Shaping a nanobody against a phage HNH domain protein

The target was an HNH domain-containing protein from Caudoviricetes, with the sequence: MDVLPLRPGRRMPSAYRIALYWAGSDGGDDFSVDLFEPHCFRCRRGALTWASLERAHLVDRARGGTDFECNLAMLCSRCHRIMPSFGGEDADEAKNWVRPR

The starting binder was a nanobody of 119 residues: QVQLVESGGGLVQAGGSLRLSCAASGYTFSIALMGWYRQAPGKERELVAGILIEDDATYYADSVKGRFTISRDNAKNTVYLQMNSLKPEDTAVYYCAALKPSSPSITYWGQGTQVTVSS

Co-folded model of the target and the binder:
């Protein structure tokens, strides 16, 4: 059973599910998410809604990144535009780049 | 506008249980998230539990996992916090919160209900 292929492409989770994942204990305090006050994970600027932010892959999809919440962050367009391209070996570095200082 | 009214707080002995309720009224049809914060004296307010209305996905703070359960009544805009195995550290004012994803998003807060857990 554990050799069955993964299901084909999963739908991208909503902005709210990504925010909920990183607010919860499974994501820890890596991004210090304020679930009830939408904000860019990196620059902390308040957002109109969670859905007004962009769903950014921590590890790029083209470099093997998944669409699961653990590989997604909510970023404003400015932070997303300047985000470096990260591959699988750089997953911790990607989280550090998003993490507020 | 949305009004949130909490109830169910009180004094309870350690190991006991309480069930908090939060009733939302007014223009409630677009609420996306509801949840509970708590604030103990001299401490910052912390998110305790949350529920996403679209699919009932839940969040729990590590300090309450396995002891607290958030749920909602599908027929009402009411959420509950079942608090079991209460500890003195759970003593706080508990606030209900609701997020309306308008443009901009608005977070509504209740007035709070006191929970006191004695040894």
């Amino acid at each position: 059973m554990d050799v069955l292929p993964l299901r084909p492409g999963r739908r991208m989770p909503s902005a709210y599910r990504i925010a909920l994942y990183w607010a919860g204990s499974d994501g820890g305090d890596d991004f210090s998410v304020d679930l009830f006050e939408p904000h860019c994970f990196r620059c902390r600027r308040g957002a109109l809604t969670w859905a007004s932010l962009e769903r950014a892959h921590l590890v790029d999809r083209a470099r093997g990144g998944t669409d699961f919440e653990c590989n997604l962050a909510m970023l404003c367009s400015r932070c997303h535009r300047i985000m470096p391209s990260f591959g699988g070996e750089d997953a911790d570095e990607a989280k550090n780049w998003v993490r507020p200082r | 506008q949305v009004q949130l009214v909490e109830s169910g707080g009180g004094l309870v002995q350690a190991g006991g249980s309480l069930r908090l309720s939060c009733a939302a009224s007014g223009y409630t049809f677009s609420i996306a998230l509801m949840g509970w914060y708590r604030q103990a004296p001299g401490k910052e307010r912390e998110l305790v539990a949350g529920i996403l209305i679209e699919d009932d996905a839940t969040y729990y703070a590590d300090s309450v996992k396995g002891r607290f359960t958030i749920s909602r009544d599908n027929a009402k805009n009411t959420v509950y916090l079942q608090m079991n195995s209460l500890k003195p550290e759970d003593t706080a004012v508990y606030y209900c919160a609701a997020l309306k994803p308008s443009s901009p998003s608005i977070t509504y807060w209740g007035q709070g209900t006191q929970v006191t857990v004695s040894s």

The site combined a helical stretch of the target, bearing Y16, R17 and L20, with loops bearing L35 to P38 and A47 to T49. Target F36 was initially surrounded by binder L33, Y37, L47, A97, L99 and T107. The binder's CDR2 lay along the helix, while the tip of CDR3 reached target L48. Residues are numbered sequentially along each chain, without an antibody numbering scheme.

All structures and effects on binding here came from computer prediction, not from laboratory measurement. Each design was made from the best one so far, called the parent, and compared with it.

The first design carried L99R and P101Y in CDR3 and was predicted to bind more tightly. Binder L99 had simply rested against target F36. Arginine kept that contact, reached P38 and hydrogen-bonded to the target backbone at F36 and L48. Its long stalk and polar tip plausibly suited a loop offering both greasy surface and backbone oxygens. Binder position 101 remained marginal, and the CDR3 tip lost some of its hold on target L48. Both mutations were carried forward.

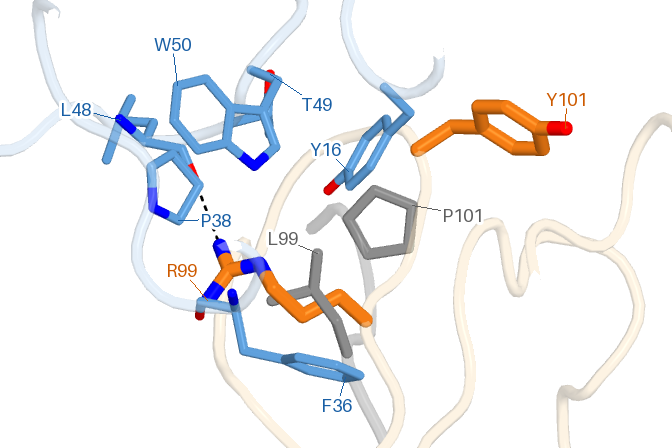
L99R and P101Y near target F36, P38 and L48, with old side chains gray, new ones orange and target residues blue. In every panel, a dashed line is a polar contact in that particular model; only those that persist from model to model count as bonds in the text.

With D55N and Y101V, predicted binding was weaker. In CDR2, binder D55 had formed a salt bridge with target R17, which neutral asparagine only grazed, and binder A57 also lost touch with R17. V101 gained a backbone hydrogen bond to target T49, but the lost charge pair probably mattered more.

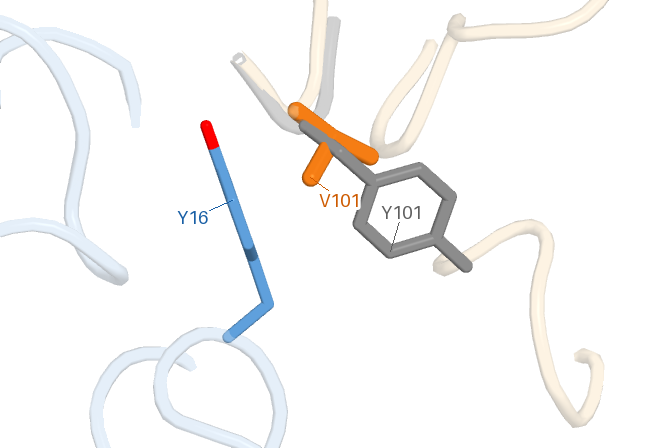
Y101V, shown with target Y16.

The pair K100L and Y101G was expected to give a stronger binder. Binder position 100 kept its backbone hydrogen bond to target Y16, and glycine, like tyrosine, only skirted the target. The contacts did not explain the gain, though glycine may have eased the loop's shape. This design became the parent.

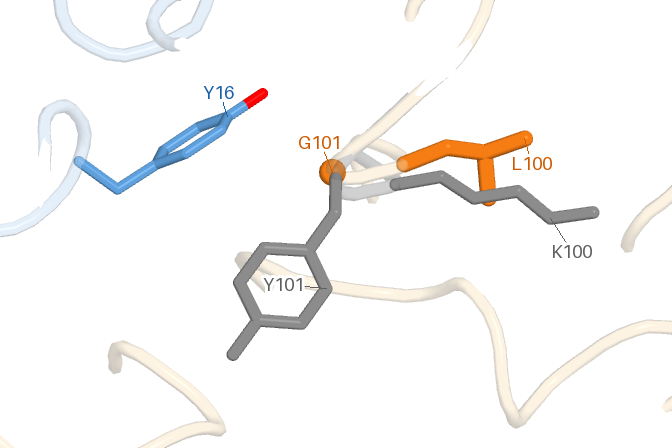
Y101G and K100L beside target Y16.

After F29S, I53P and T107I, predicted binding was essentially unchanged. Binder positions 29 and 53 made no lasting contact before or after. In CDR3, T107 had hydrogen-bonded to target E37 and the backbone of F36, and isoleucine replaced those bonds with nonpolar contact to the same residues. The parent was retained.

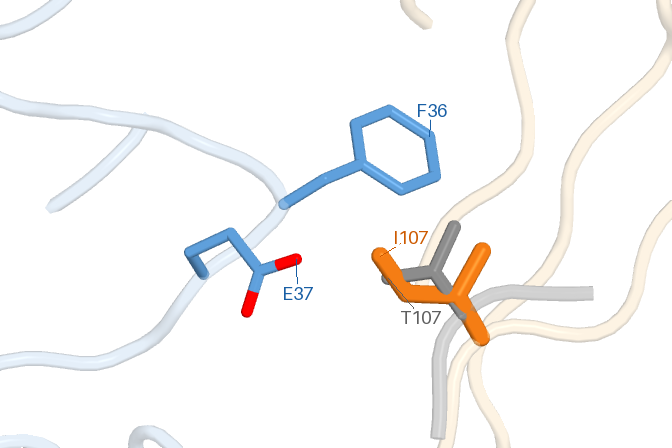
T107I against target F36 and E37.

A design with L33R and Y59D was predicted to bind far more weakly, and no reliable complex emerged. Binder L33, in CDR1, had nestled among target Y16, L35 and F36, while Y59, in CDR2, had covered L20, A23, G24 and L35. Both mutations put charge on largely nonpolar surface, so either could have been responsible.

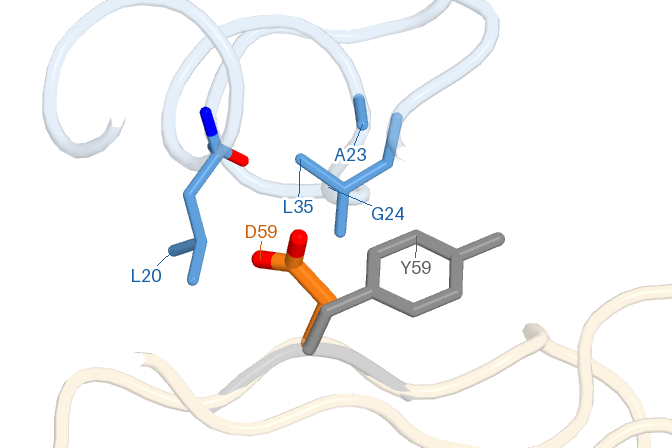
Y59D, laid onto the parent's pose, with target L20, A23, G24 and L35.

When I53P, S103R and T107I were combined, predicted binding was improved. Binder P53 now met target Y16, I107 lay against F36 and E37, and R99 gained a salt bridge to E37 while giving up its bond to L48. Binder A32 and E54 lost their contacts with target Y16 and S14, and R103 only brushed L48. I53P and T107I had brought no gain alongside F29S, so adding R103 or keeping F29 apparently mattered. This became the new parent.

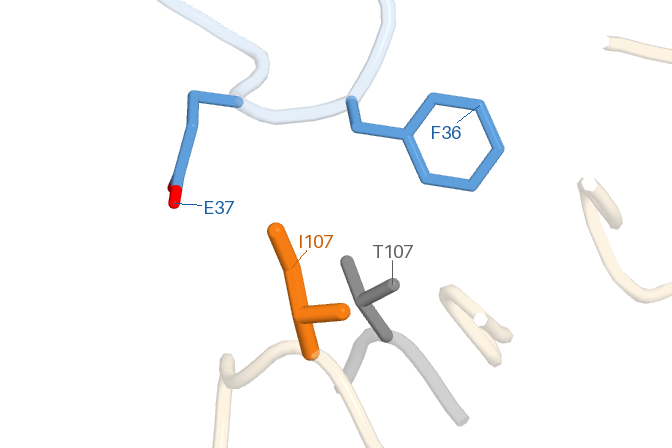
T107I beside target F36 and E37.

The CDR2 mutations P53W and Y59F gave an expected weaker binder. Despite its size, tryptophan did not keep proline's contact with target Y16. Phenylalanine covered the same target residues as binder Y59, lacking only the hydroxyl. Some earlier contacts returned elsewhere, including binder E54 with target S14, but evidently did not compensate.

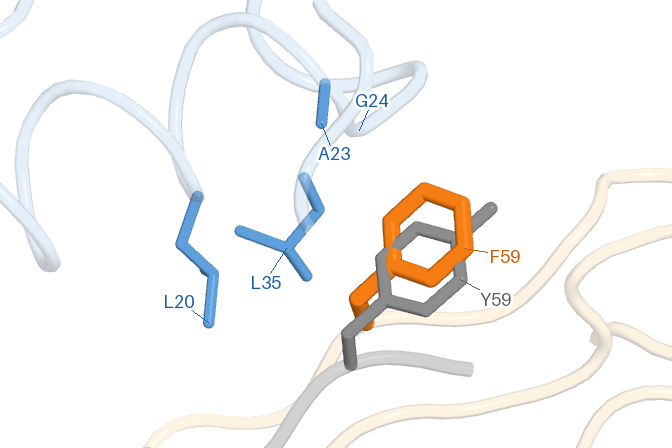
Y59F over target L20, A23, G24 and L35.

With F29S and I107T, predicted binding was greatly reduced. Threonine recovered its hydrogen bond to the backbone of target F36, but isoleucine's nonpolar contacts disappeared, as did the bridge from binder R99 to target E37 and the contact of binder P53 with target Y16. Position 29 still lay outside the interface, although removing its ring might have unsettled CDR1.

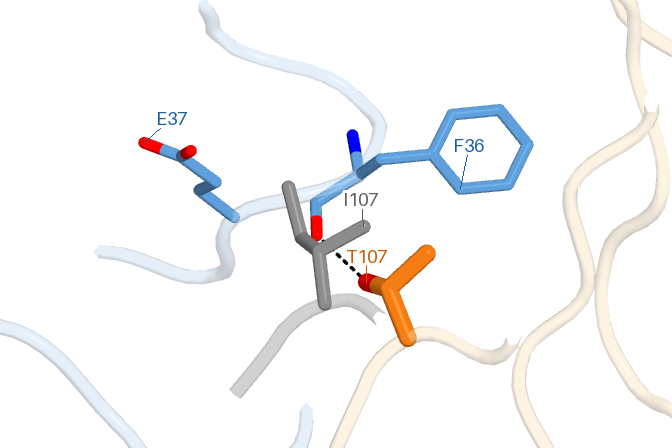
I107T next to target F36 and E37.

S102A and R103L, at the tip of CDR3, left predicted binding about the same. Alanine, like serine, only grazed target L48, whereas leucine settled against it more fully than arginine had. Extra nonpolar contact at this edge seemed to be worth little, and the parent stayed.

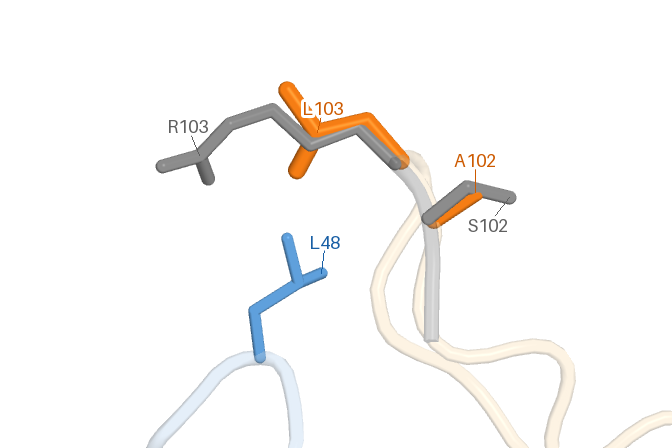
R103L and S102A near target L48.

The design with L33F and I107R was expected to be a much weaker binder and could not be placed reliably on the target. Both original side chains had touched target F36. A rigid ring may have crowded the space that binder L33 filled, or arginine may have been a poor substitute for the compact I107.

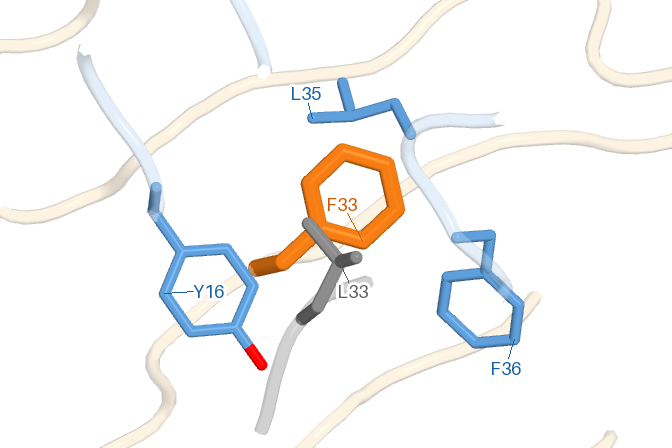
L33F among target Y16, L35 and F36.

For G35D and R99P, predicted binding was far weaker, again without a dependable structure. Binder G35 sat at the fringe of target F36, where aspartate would add bulk and charge beside an aromatic ring. Proline could supply neither the hydrogen bond nor the salt bridge of binder R99.

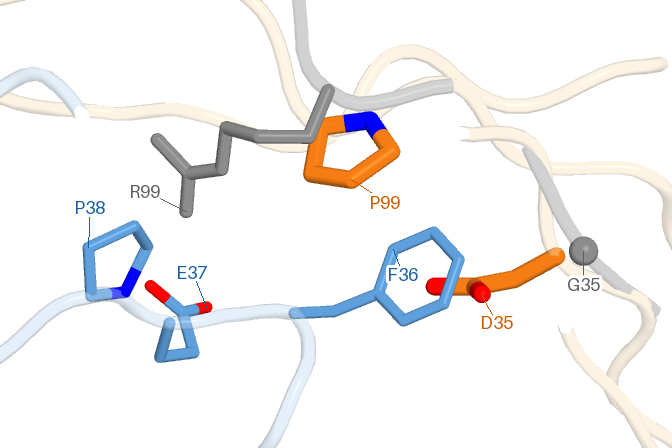
R99P and G35D, laid onto the parent's pose, with target F36, E37 and P38.

D55E together with G101K was predicted to bind much more weakly, leaving the binder's position uncertain. Glutamate kept the charge that had paired with target R17 but lengthened its reach. Lysine put a long, charged chain where glycine had skirted target L48 and T49. Since larger residues had been tolerated at binder position 101 earlier, size alone was an unconvincing explanation.

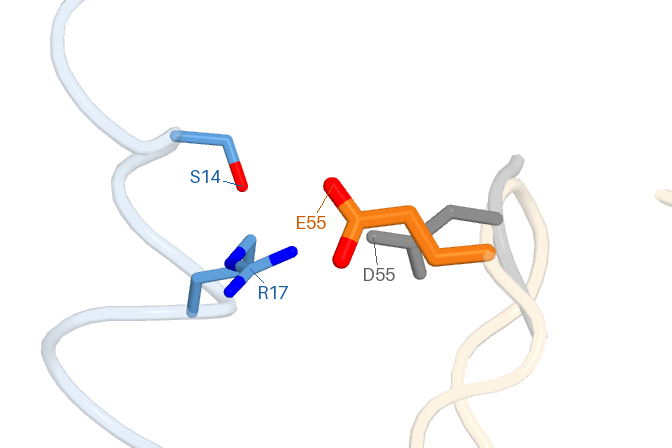
D55E near target S14 and R17.

Reverting two CDR3 residues, with R99L and R103S, sharply reduced predicted binding. Leucine still lay against target F36 and P38, but the hydrogen bond to the F36 backbone and the salt bridge to E37 were gone, and binder I107 lost contact with E37. Position 103 was peripheral either way, which pointed to the polar tip of R99 as the likelier loss.

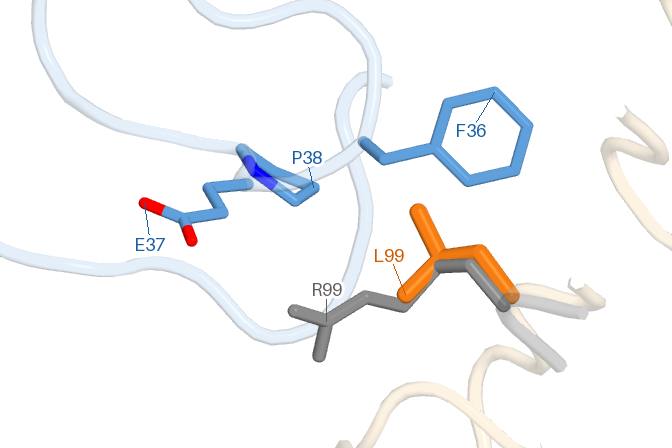
R99L against target F36, E37 and P38.

With A97Y, R99A and S102L in CDR3, the design was expected to be a far weaker binder, and its placement was unreliable. Alanine removed the side chain that had spanned target F36, E37 and P38. Tyrosine may also have crowded F36, which binder A97 had just reached, while position 102 had been only lightly engaged with target L48.

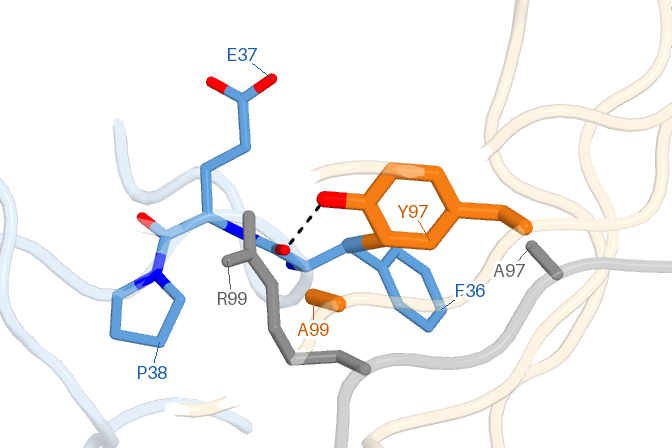
R99A and A97Y with target F36, E37 and P38.

G101P and I107T made predicted binding much weaker. Proline lost glycine's light touch on target L48 and T49 and would have stiffened CDR3. Threonine only skimmed F36 and E37, where isoleucine had fitted closely. This repeated the large drop seen with I107T before, suggesting that this parent relied on isoleucine, though the mutation was never tested alone.

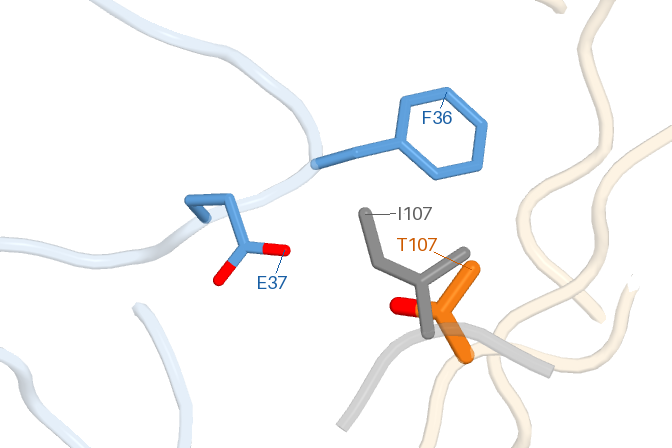
I107T alongside target F36 and E37.

Y59F with S105T was predicted to bind far more weakly, with no trustworthy arrangement of the two proteins. Both mutations were modest: one removed a hydroxyl near target L20 and A23, and the other added a methyl group near A47 and L48. Phenylalanine had preserved the contacts of binder Y59 earlier, so the contacts did not account for so large a drop.

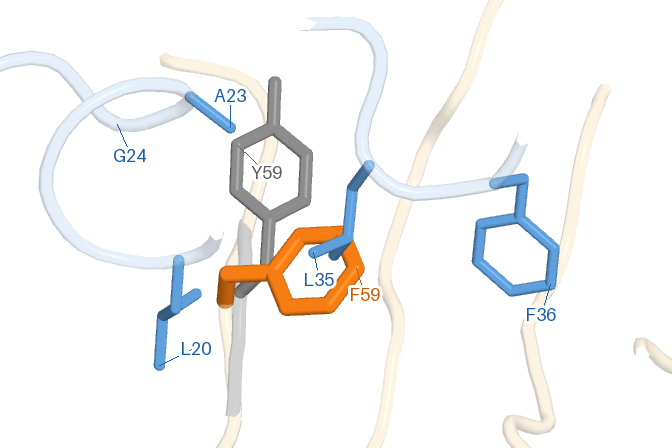
Y59F, laid onto the parent's pose, with target L20, A23, G24 and L35.

For M34P, A57G and Y59F, predicted binding was greatly reduced, and the modelled complex was doubtful. Binder M34 had hardly met target F36, but proline could have distorted its strand. Glycine removed the methyl group that touched target R17, and Y59 again lost its hydroxyl. Their separate effects could not be told apart.

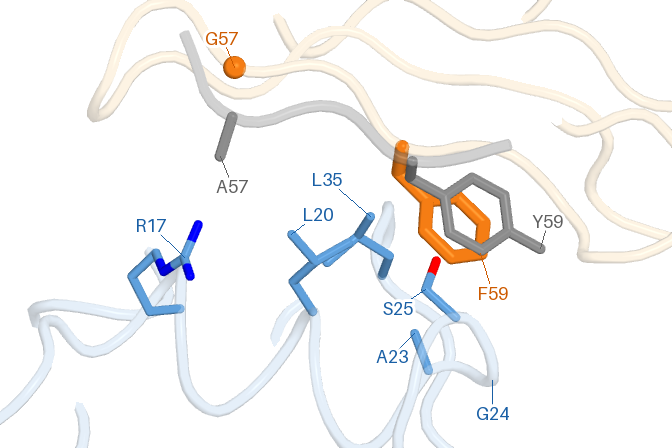
Y59F and A57G near target R17, L20, A23 and G24.

L52R and R99E gave a design expected to be a much weaker binder, with no convincing docked structure. Binder L52 had rested on target Y16, R17 and L20, so arginine brought positive charge next to R17. Glutamate at binder position 99 would face target E37. Each mutation probably set like charges against one another.

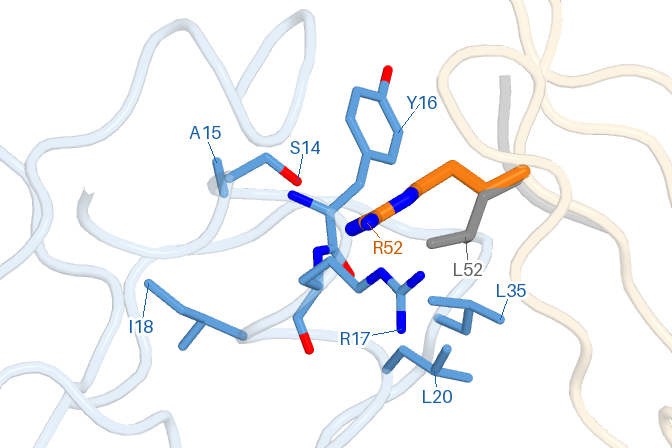
L52R, laid onto the parent's pose, with target Y16, R17 and L20.

The best design overall carried I53P, L99R, K100L, P101G, S103R and T107I. It was predicted to bind far more tightly than the starting nanobody, with a confidently modelled interface. Its sequence was: QVQLVESGGGLVQAGGSLRLSCAASGYTFSIALMGWYRQAPGKERELVAGILPEDDATYYADSVKGRFTISRDNAKNTVYLQMNSLKPEDTAVYYCAARLGSRPSIIYWGQGTQVTVSS

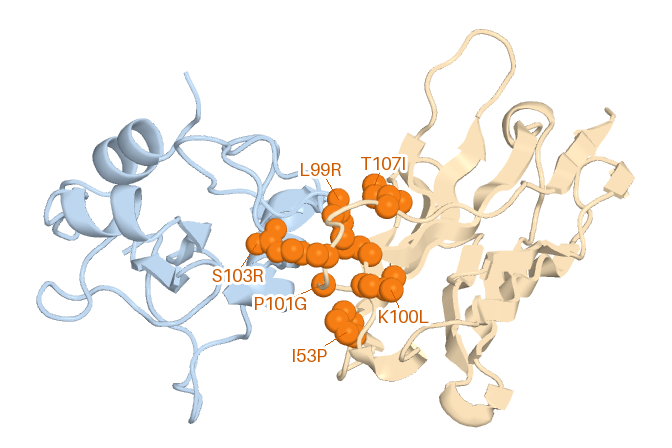
The final complex, with the target pale blue, the binder pale orange and the side chains that differ from the start as orange spheres.

The predictions favored enclosing target F36 with binder L33, Y37, L47 and I107, and placing arginine at position 99 to reach both the F36 backbone and E37. Along the target helix, they favored nonpolar L52 and P53 at Y16, aspartate at position 55 with A57 beside R17, and tyrosine at position 59 over L20, A23, G24 and L35. Framework K65 added a hydrogen bond to target S25. Positions 102 and 103 appeared more forgiving.

Because mutations always came in groups, the cautions are inferences. The predictions argued against adding charge or bulk at binder positions 33, 35, 52 and 97, replacing R99 or Y59, altering D55, and returning I107 to threonine. Above all, they favored close nonpolar packing around target Y16 and F36, flanked by charges complementary to R17 and E37.